The target is a BrnT family toxin from Rhodobacterales, and the binder is a nanobody. The site poses a mixed chemical problem. Its greasy surface, with the target's V34, W44, F59 and L66, rewards nonpolar side chains, yet the charged R61 sits among those residues. Alongside runs a loop, G30 to L32, that offers backbone groups for hydrogen bonding. A good binder has to bury grease, answer a positive charge and follow a loop, all at once.

Every structure and outcome below was computed, not measured.

Target sequence: MRFSWDEAKREAVLAKHGIDFVDILPMFAGRLLVIPSHRDEPRWLAIGMVDGLEYAVVFTRRGDELRLISARRAKRNERRHYHAHEP

Starting nanobody: EVQLVESGGGLVQPGGSLRLSCTTSTSLSSINDMGWYRQAPGKQRELVASISNEGSTNYADSMKGRFTISRDNARNTVFLEMNNLTTEDTAVYYCNAFLTNRLLRLLDYWGQGTQVTVSS

Computed backbone of the complex, before any changes:
């Protein structure tokens, strides 16, 4: 799976949330809860885990690439929802 | 496992039209994004068109309004209508499904491909 992002957005998210896009990529290799995020554009919200912490990442597709748009820590209800979908 | 079965490829004259079909083994409403990609000899696979489970479409710039992607949820089928074909459209066309599987893994699934040949 290949990823891309806008470098200016990567820096902004790091400054605002303390999250570097590079460091959260492993969540996409694990269990994810994926929810549509926008009706007019193919965007999704992914809830997943890295190193025991839950993250919420907005992404889109560019060809067969995942393009990261934003990242933050998952909110309490999102964490609860994620863990309720254990297989 | 998601199964994708493409059909509708073949030989067509320049200026002609074809309709490709991709039937899935699972409900289209559970697939985040469906797409058509193509690969010509000696080139990389490239996006042709995609359609999300919410109906948003995306087209590669080079298709110039000649191609239309659509879906029929009742038949679990995604279509690619290709019009005004030229020899540069000759390629193997692949169906792609992008979804979270039953183990909550986000994956791409690919069909076997269908050959489209545009030649006089």
């Amino acid at each position: 799976m290949r990823f891309s992002w806008d470098e200016a957005k990567r820096e902004a998210v790091l400054a605002k949330h303390g999250i570097d896009f590079v460091d959260i990529l492993p969540m996409f290799a694990g269990r994810l809860l994926v929810i549509p995020s926008h009706r007019d554009e193919p965007r999704w919200l992914a809830i997943g885990m890295v190193d025991g912490l839950e993250y919420a990442v907005v992404f889109t597709r560019r060809g067969d690439e995942l393009r990261l748009i934003s990242a933050r820590r998952a909110k309490r209800n999102e964490r609860r929802h994620y863990h309720a979908h254990e297989p | 496992e998601v199964q994708l079965v493409e059909s509708g490829g073949g030989l067509v004259q320049p200026g002609g039209s074809l309709r490709l079909s991709c039937t899935t083994s699972t409900s289209l409403s559970s697939i985040n994004d469906m797409g058509w990609y193509r690969q010509a000899p000696g080139k990389q696979r490239e996006l042709v068109a995609s359609i999300s489970n919410e109906g948003s479409t995306n087209y590669a710039d080079s298709m110039k309004g000649r191609f239309t992607i659509s879906r029929d949820n009742a038949r679990n089928t995604v279509f690619l209508e290709m019009n005004n074909l030229t020899t540069e459209d000759t390629a193997v066309y692949y169906c792609n499904a992008f979804l979270t599987n039953r183990l909550l893994r986000l994956l791409d699934y690919w069909g076997q491909g269908t050959q489209v040949t545009v030649s006089s």

Residues are numbered sequentially along each chain. In the starting model, the binder's CDR3 did much of the work: F98 sat against the target's F59, R61 and L66, D108 formed a salt bridge with R61, and L104, R105 and L106 followed the target's loop. From CDR1, N32 and D33 rested on the target's W44. Edits were tried on the best design so far, called the parent sequence.

The first design carried L103→G, in CDR3. It came out far behind the parent sequence in the prediction, and the edit was dropped. L103 had made only a marginal contact with the target's R31, and the model of the variant was too uncertain to read contacts from. So slight a contact does not explain so large a loss.

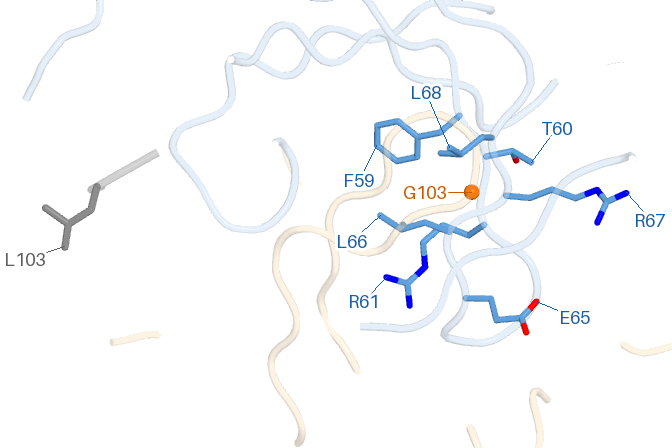
L103→G laid onto the earlier design's pose, with the old side chain gray, the new one orange and target residues such as F59, R61 and L66 blue. Throughout, dashed lines are the polar contacts of just the one model drawn; some don't hold up in repeat predictions, and the text doesn't count them.

The next design joined N32→L in CDR1 + S56→G in CDR2. It came out ahead in the prediction and became the new parent sequence. N32 had packed on the target's W44; L32 covered both W44 and V34, probably because a nonpolar side chain suits that greasy pair better than a polar amide. At position 56, serine's packing on the target's P42 shrank to a faint touch. Elsewhere, the binder's D33 gained a salt bridge with R61, S52 packed on P42, and T100 packed on V34. The edits arrived together, so their shares cannot be separated.

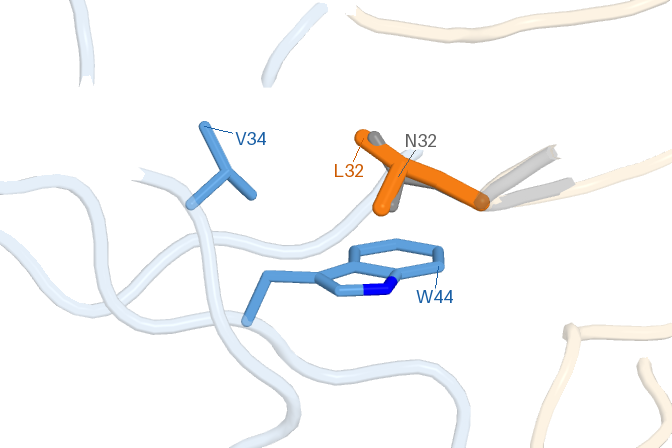
N32→L beside the target's V34 and W44.

F98→Y then tested the aromatic residue in CDR3. The design fell far behind in the prediction, and F98 stayed. Phenylalanine had packed on the target's F59, R61 and L66; tyrosine kept only R61. The two side chains differ by one hydroxyl, and the likely reason for the loss is that this polar group is poorly placed against F59 and L66.

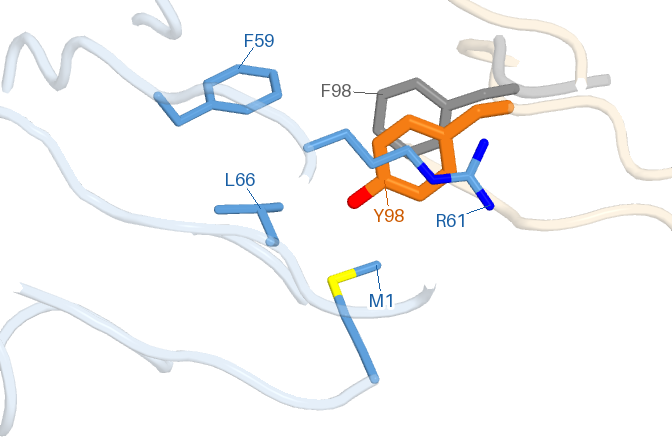
F98→Y near the target's M1, F59, R61 and L66.

T57→Y enlarged a CDR2 residue at the rim. In the prediction it came out level with the parent sequence, so it was not carried forward. T57 had just grazed the target's P42, and Y57 found no steady partner. An added aromatic ring has little to offer where it meets no surface.

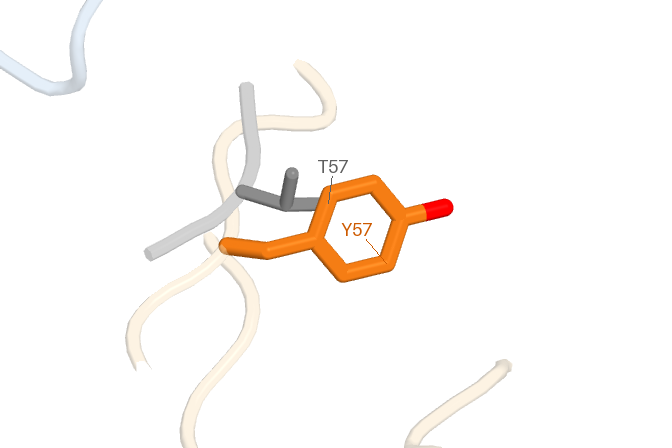
T57→Y in close-up, with no target residue near enough to be drawn.

S52→A, also in CDR2, removed a hydroxyl. This design too was roughly even with its parent in the prediction, and the serine was kept. Alanine packed on the target's P42 as serine had, which suggests that the hydroxyl matters little there. The binder's D33 lost its salt bridge with R61, without a clear predicted cost.

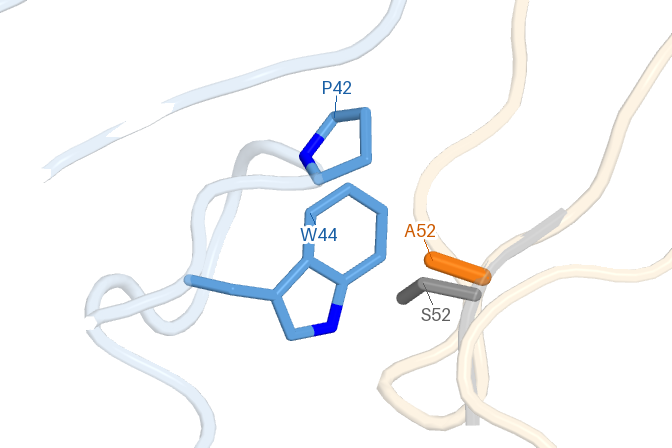
S52→A beside the target's P42 and W44.

F98→Y + T100→Q changed two CDR3 residues together. The design came out behind in the prediction, and neither edit was kept. Y98 again held R61 but gave up F59 and L66. Q100 kept T100's packing on the target's V34 and added a hydrogen bond to the backbone of L32, while the binder's L106 gained packing on F59. Those gains did not make up the deficit, though the pair alone cannot show what T100→Q does.

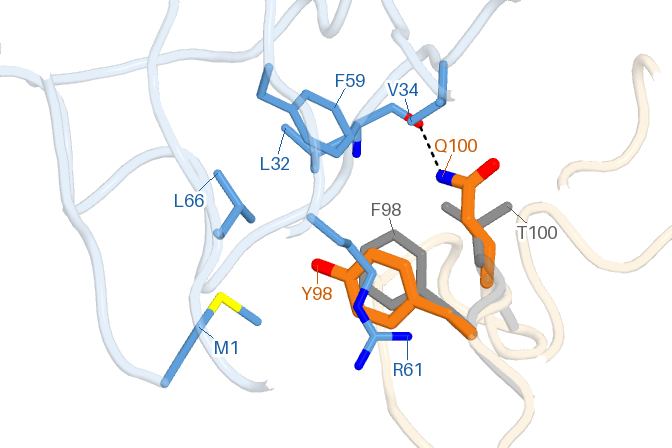
F98→Y and T100→Q among the target's L32, V34, F59, R61 and L66.

G56→N + F98→W paired a CDR2 edit with a larger aromatic in CDR3. It trailed the parent sequence in the prediction, and both edits were dropped. W98 kept F59, R61 and L66 and also reached the target's E65; N56 packed on E41 and P42, where G56 had barely made contact. L106 gained F59, but S52 lost P42. More contact did not mean a better predicted result, and the contacts do not say which edit was to blame.

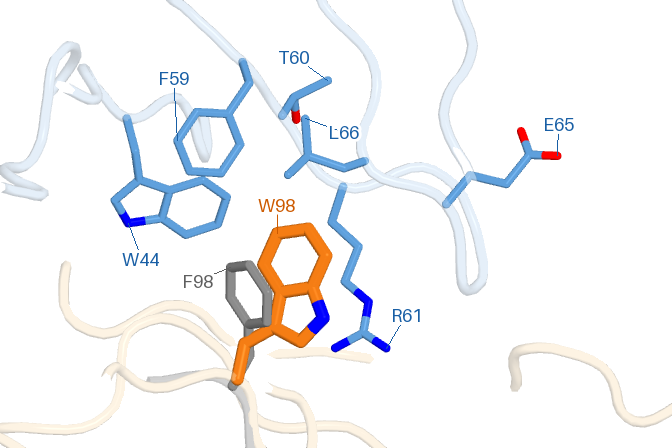
F98→W near the target's W44, F59, R61, E65 and L66.

L32→Y returned to CDR1 with a bulkier, partly polar ring. The design came out behind in the prediction, so L32 remained. Tyrosine still packed on the target's V34 and W44, but elsewhere the binder's Y37 lost its hydrogen bond to R61 and T100 lost its packing on V34. The larger side chain may have disturbed its neighbors, even while keeping its own contacts.

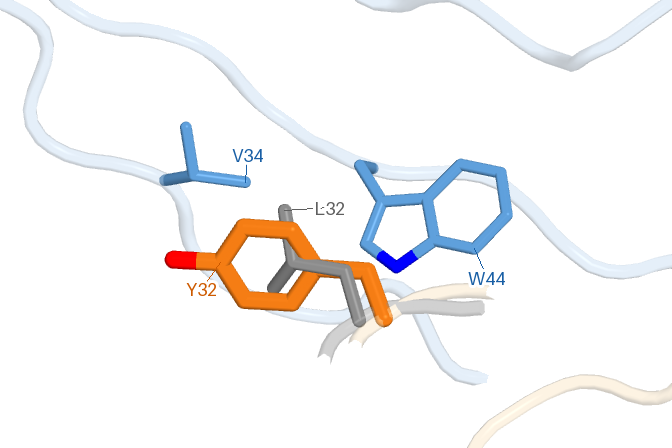
L32→Y beside the target's V34 and W44.

R105→S shortened a long, charged CDR3 side chain. It fell behind in the prediction and was not adopted. R105 had lain along the target's G30 and R31, whereas S105 only brushed G30. The simplest inference is size: serine is too short to cover this stretch of loop.

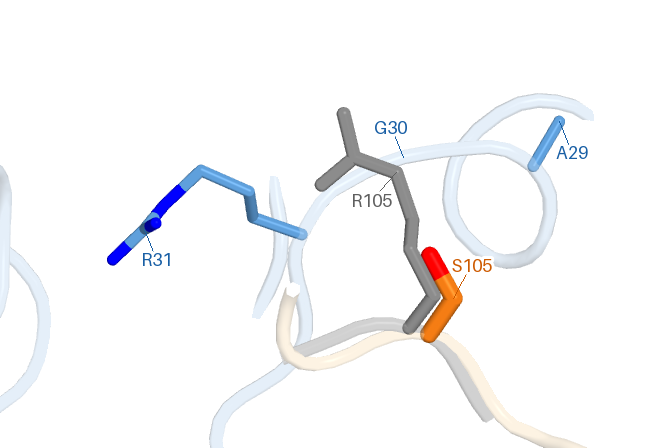
R105→S near the target's A29, G30 and R31.

L104→A + D108→E trimmed one CDR3 residue and lengthened another. The design came out behind in the prediction, and the parent sequence stood. A104 still packed on the target's R31 and kept the backbone-to-backbone hydrogen bond with L32, but lost H85. E108 preserved the salt bridge with R61, as expected of another acid. The loss may lie with either edit or both.

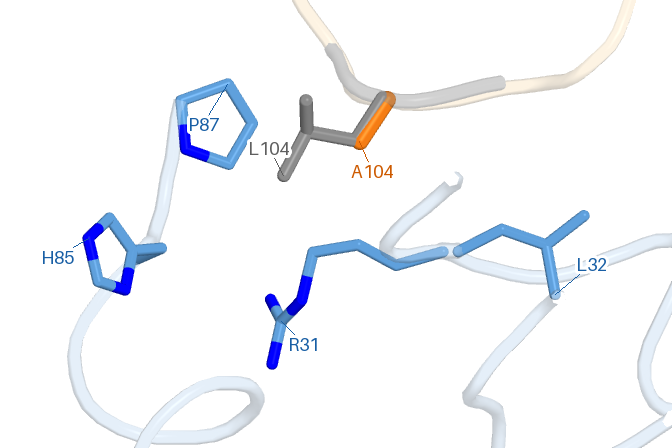
L104→A near the target's R31, L32, H85 and P87.

F98→Y + T100→N offered another polar partner for tyrosine. This design finished far behind in the prediction, and both edits were discarded. The parent's F98 had covered F59, R61 and L66, and its T100 had packed on V34. No reliable pose emerged for the variant, so its contacts cannot be compared, but the result fits the suspicion that tyrosine's hydroxyl is unwelcome at position 98.

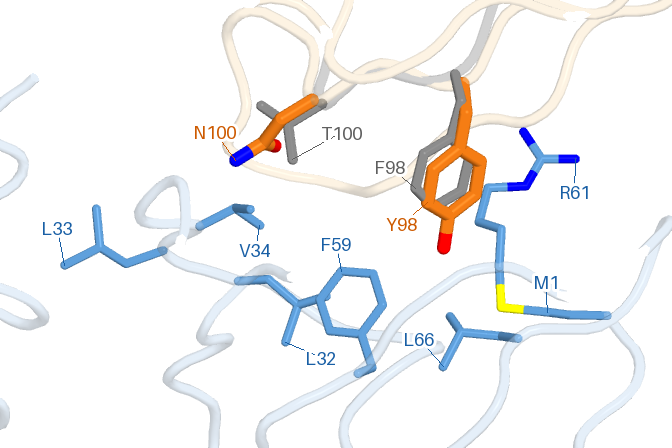
F98→Y and T100→N among the target's L32, V34, F59, R61 and L66.

G56→L + L106→Q put grease into CDR2 and took it out of CDR3. It dropped far behind in the prediction, and the parent sequence was retained. G56 had hardly met the target, while L106 had packed on its L32. A polar amide may suit that nonpolar contact poorly, but the uncertain model and the paired edit leave the cause open.

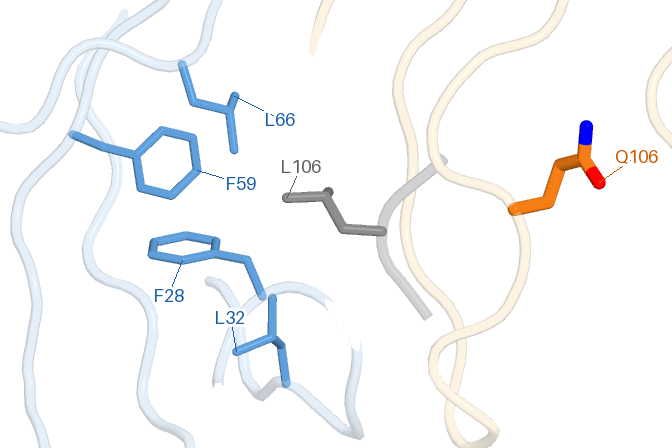
L106→Q laid onto the earlier design's pose, near the target's F28, L32, F59 and L66.

T100→L + L104→G moved bulk from one CDR3 position to another. The design came out ahead in the prediction and became the parent sequence. L100 kept the packing on the target's V34, now with a fully nonpolar side chain. G104 gave up R31 and H85 but kept its backbone hydrogen bond with L32, which needs no side chain. Nearby, R105 gained packing on A29, and L106 gained F28 and F59. D33 lost its salt bridge with R61. The gain belongs to the pair, since neither edit was tried alone.

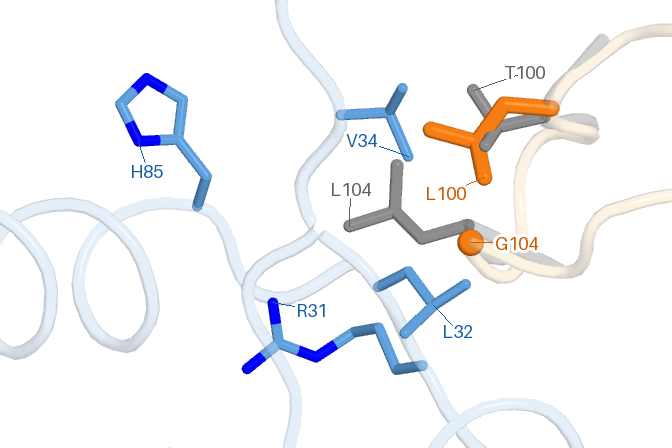
L104→G and T100→L near the target's R31, L32, V34 and H85.

L103→A revisited the position first changed to glycine. This time the design was about even with its parent in the prediction, and the edit was not carried forward. L103 had lightly touched the target's R31 and P87; A103 kept only the touch on R31. A large side chain seems unnecessary here, although glycine had fared far worse in an earlier parent.

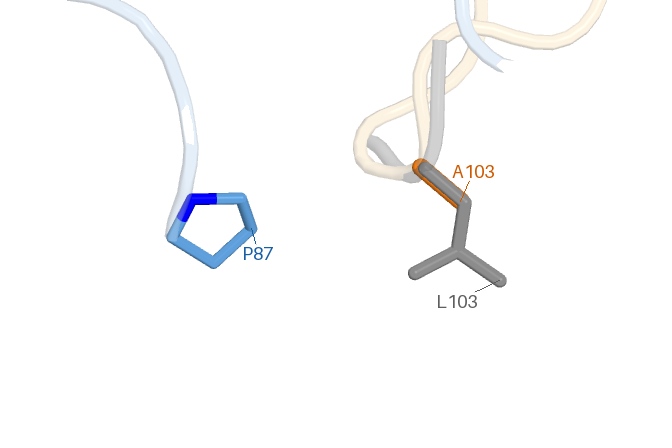
L103→A beside the target's P87.

L106→F placed an aromatic ring in the greasy part of the site. It came out about level in the prediction, and leucine stayed. F106 kept F28, L32 and F59 and added the target's M1, V34 and L66. Elsewhere, N53 gained a hydrogen bond to W44 and R105 one to the backbone of G30, but Y37 lost D64 and F98 lost F59. Those losses may have offset the gains.

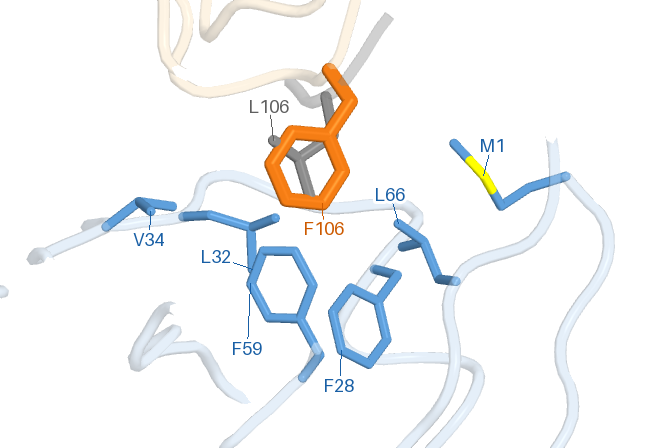
L106→F among the target's M1, F28, L32, V34, F59 and L66.

D33→V + F98→R removed one charge and introduced another. The design landed far behind in the prediction, and the parent sequence was kept. D33 had packed on the target's W44, and F98 on F59 and R61. Arginine at 98 would bring a positive charge toward the positively charged R61, a plausible source of trouble, but the pose was unreliable and D33→V may have contributed.

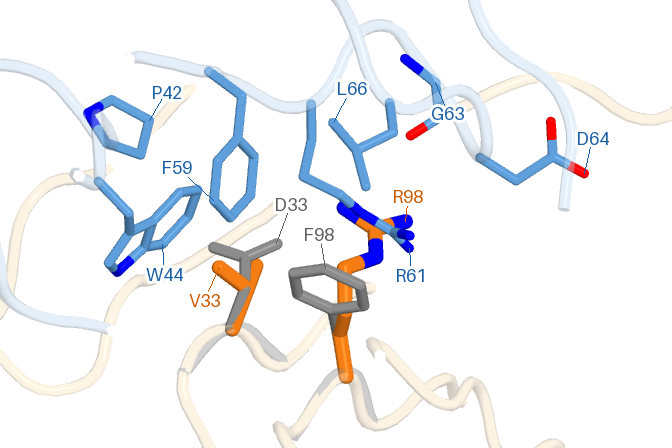
F98→R and D33→V laid onto the earlier design's pose, near the target's W44, F59, R61 and L66.

F98→S replaced the aromatic ring with a small polar group. It came out far behind in the prediction, so F98 was retained. The model gave no dependable contacts for serine. The likely reason is the loss of the nonpolar bulk that had covered the target's F59 and R61.

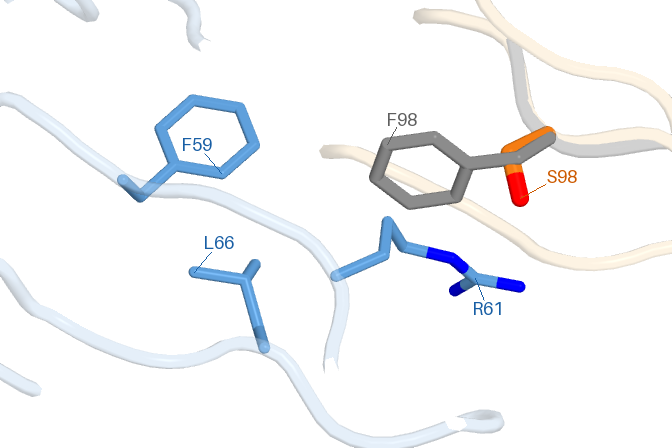
F98→S laid onto the earlier design's pose, near the target's F59, R61 and L66.

D33→L + G104→L added nonpolar bulk in CDR1 and CDR3. The design was far behind in the prediction and was set aside. L33 still packed on the target's W44, but L104 turned to F28 and A29 without the backbone hydrogen bond to L32, and the whole binder settled into a different pose. With both edits present, the shift cannot be assigned to either.

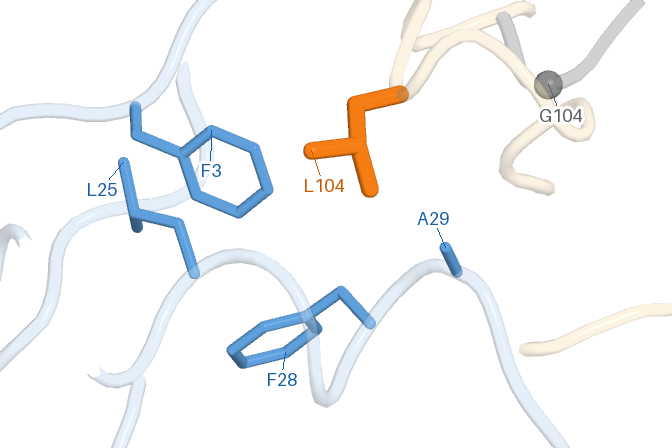
G104→L with the old binder laid onto the new pose, near the target's F3, L25, F28 and A29.

S30→G changed a CDR1 residue that had no steady contact with the target. The design came out ahead in the prediction and was carried forward. G30 made no steady contact either, and the binder's Y37 lost its packing on the target's D64. The contacts therefore do not explain the gain.

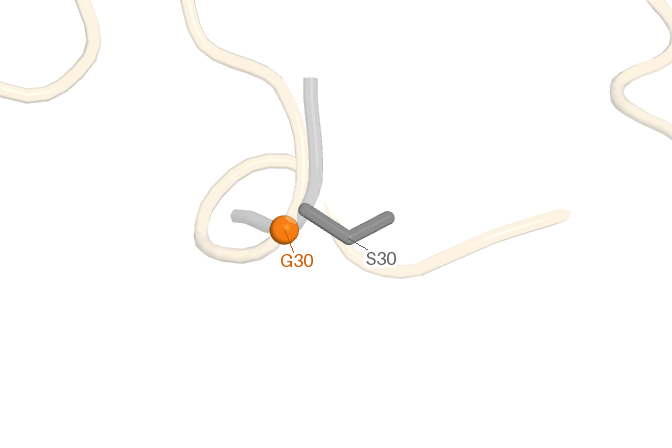
S30→G in close-up, with no target residue near enough to be drawn.

That last design was the best overall, and it came out far ahead of the starting nanobody in the prediction. It combines S30→G, N32→L, S56→G, T100→L and L104→G.

Final nanobody: EVQLVESGGGLVQPGGSLRLSCTTSTSLSGILDMGWYRQAPGKQRELVASISNEGGTNYADSMKGRFTISRDNARNTVFLEMNNLTTEDTAVYYCNAFLLNRLGRLLDYWGQGTQVTVSS

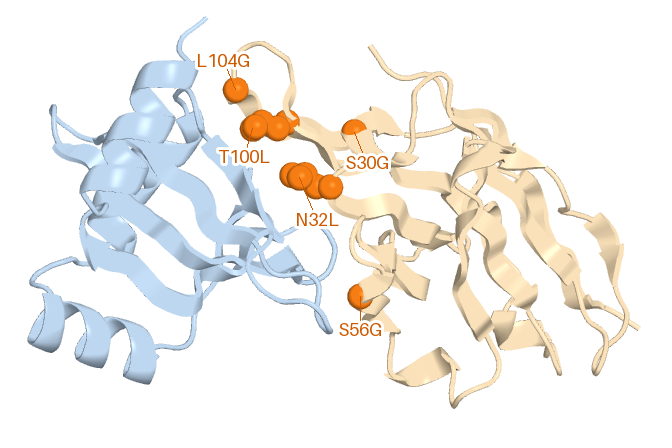
The whole final complex, with the target pale blue, the binder pale orange and the side chains that differ from the start as orange spheres.

What do the predictions favor against this target? Above all, phenylalanine at 98, over F59, R61 and L66: tyrosine and serine each fell far behind alone, and tryptophan and arginine lost in paired edits. Keep an acid at 108 for R61; glutamate preserved the salt bridge, but its own effect remains unknown. At 32, leucine suits V34 and W44 and was favored over tyrosine, while its advantage over asparagine came alongside S56→G. Leucine at 100 covers V34 and L32, and glycine at 104 keeps the backbone bond to L32, though their benefit was seen only together. Keep a long side chain at 105 for the loop, and a nonpolar one at 106, where leucine and phenylalanine did equally well. Bulk at 57 brought nothing, and S52 tolerated alanine. Avoid polar groups against F59 and L66, avoid glycine at 103, and do not assume that more contacts make a better design.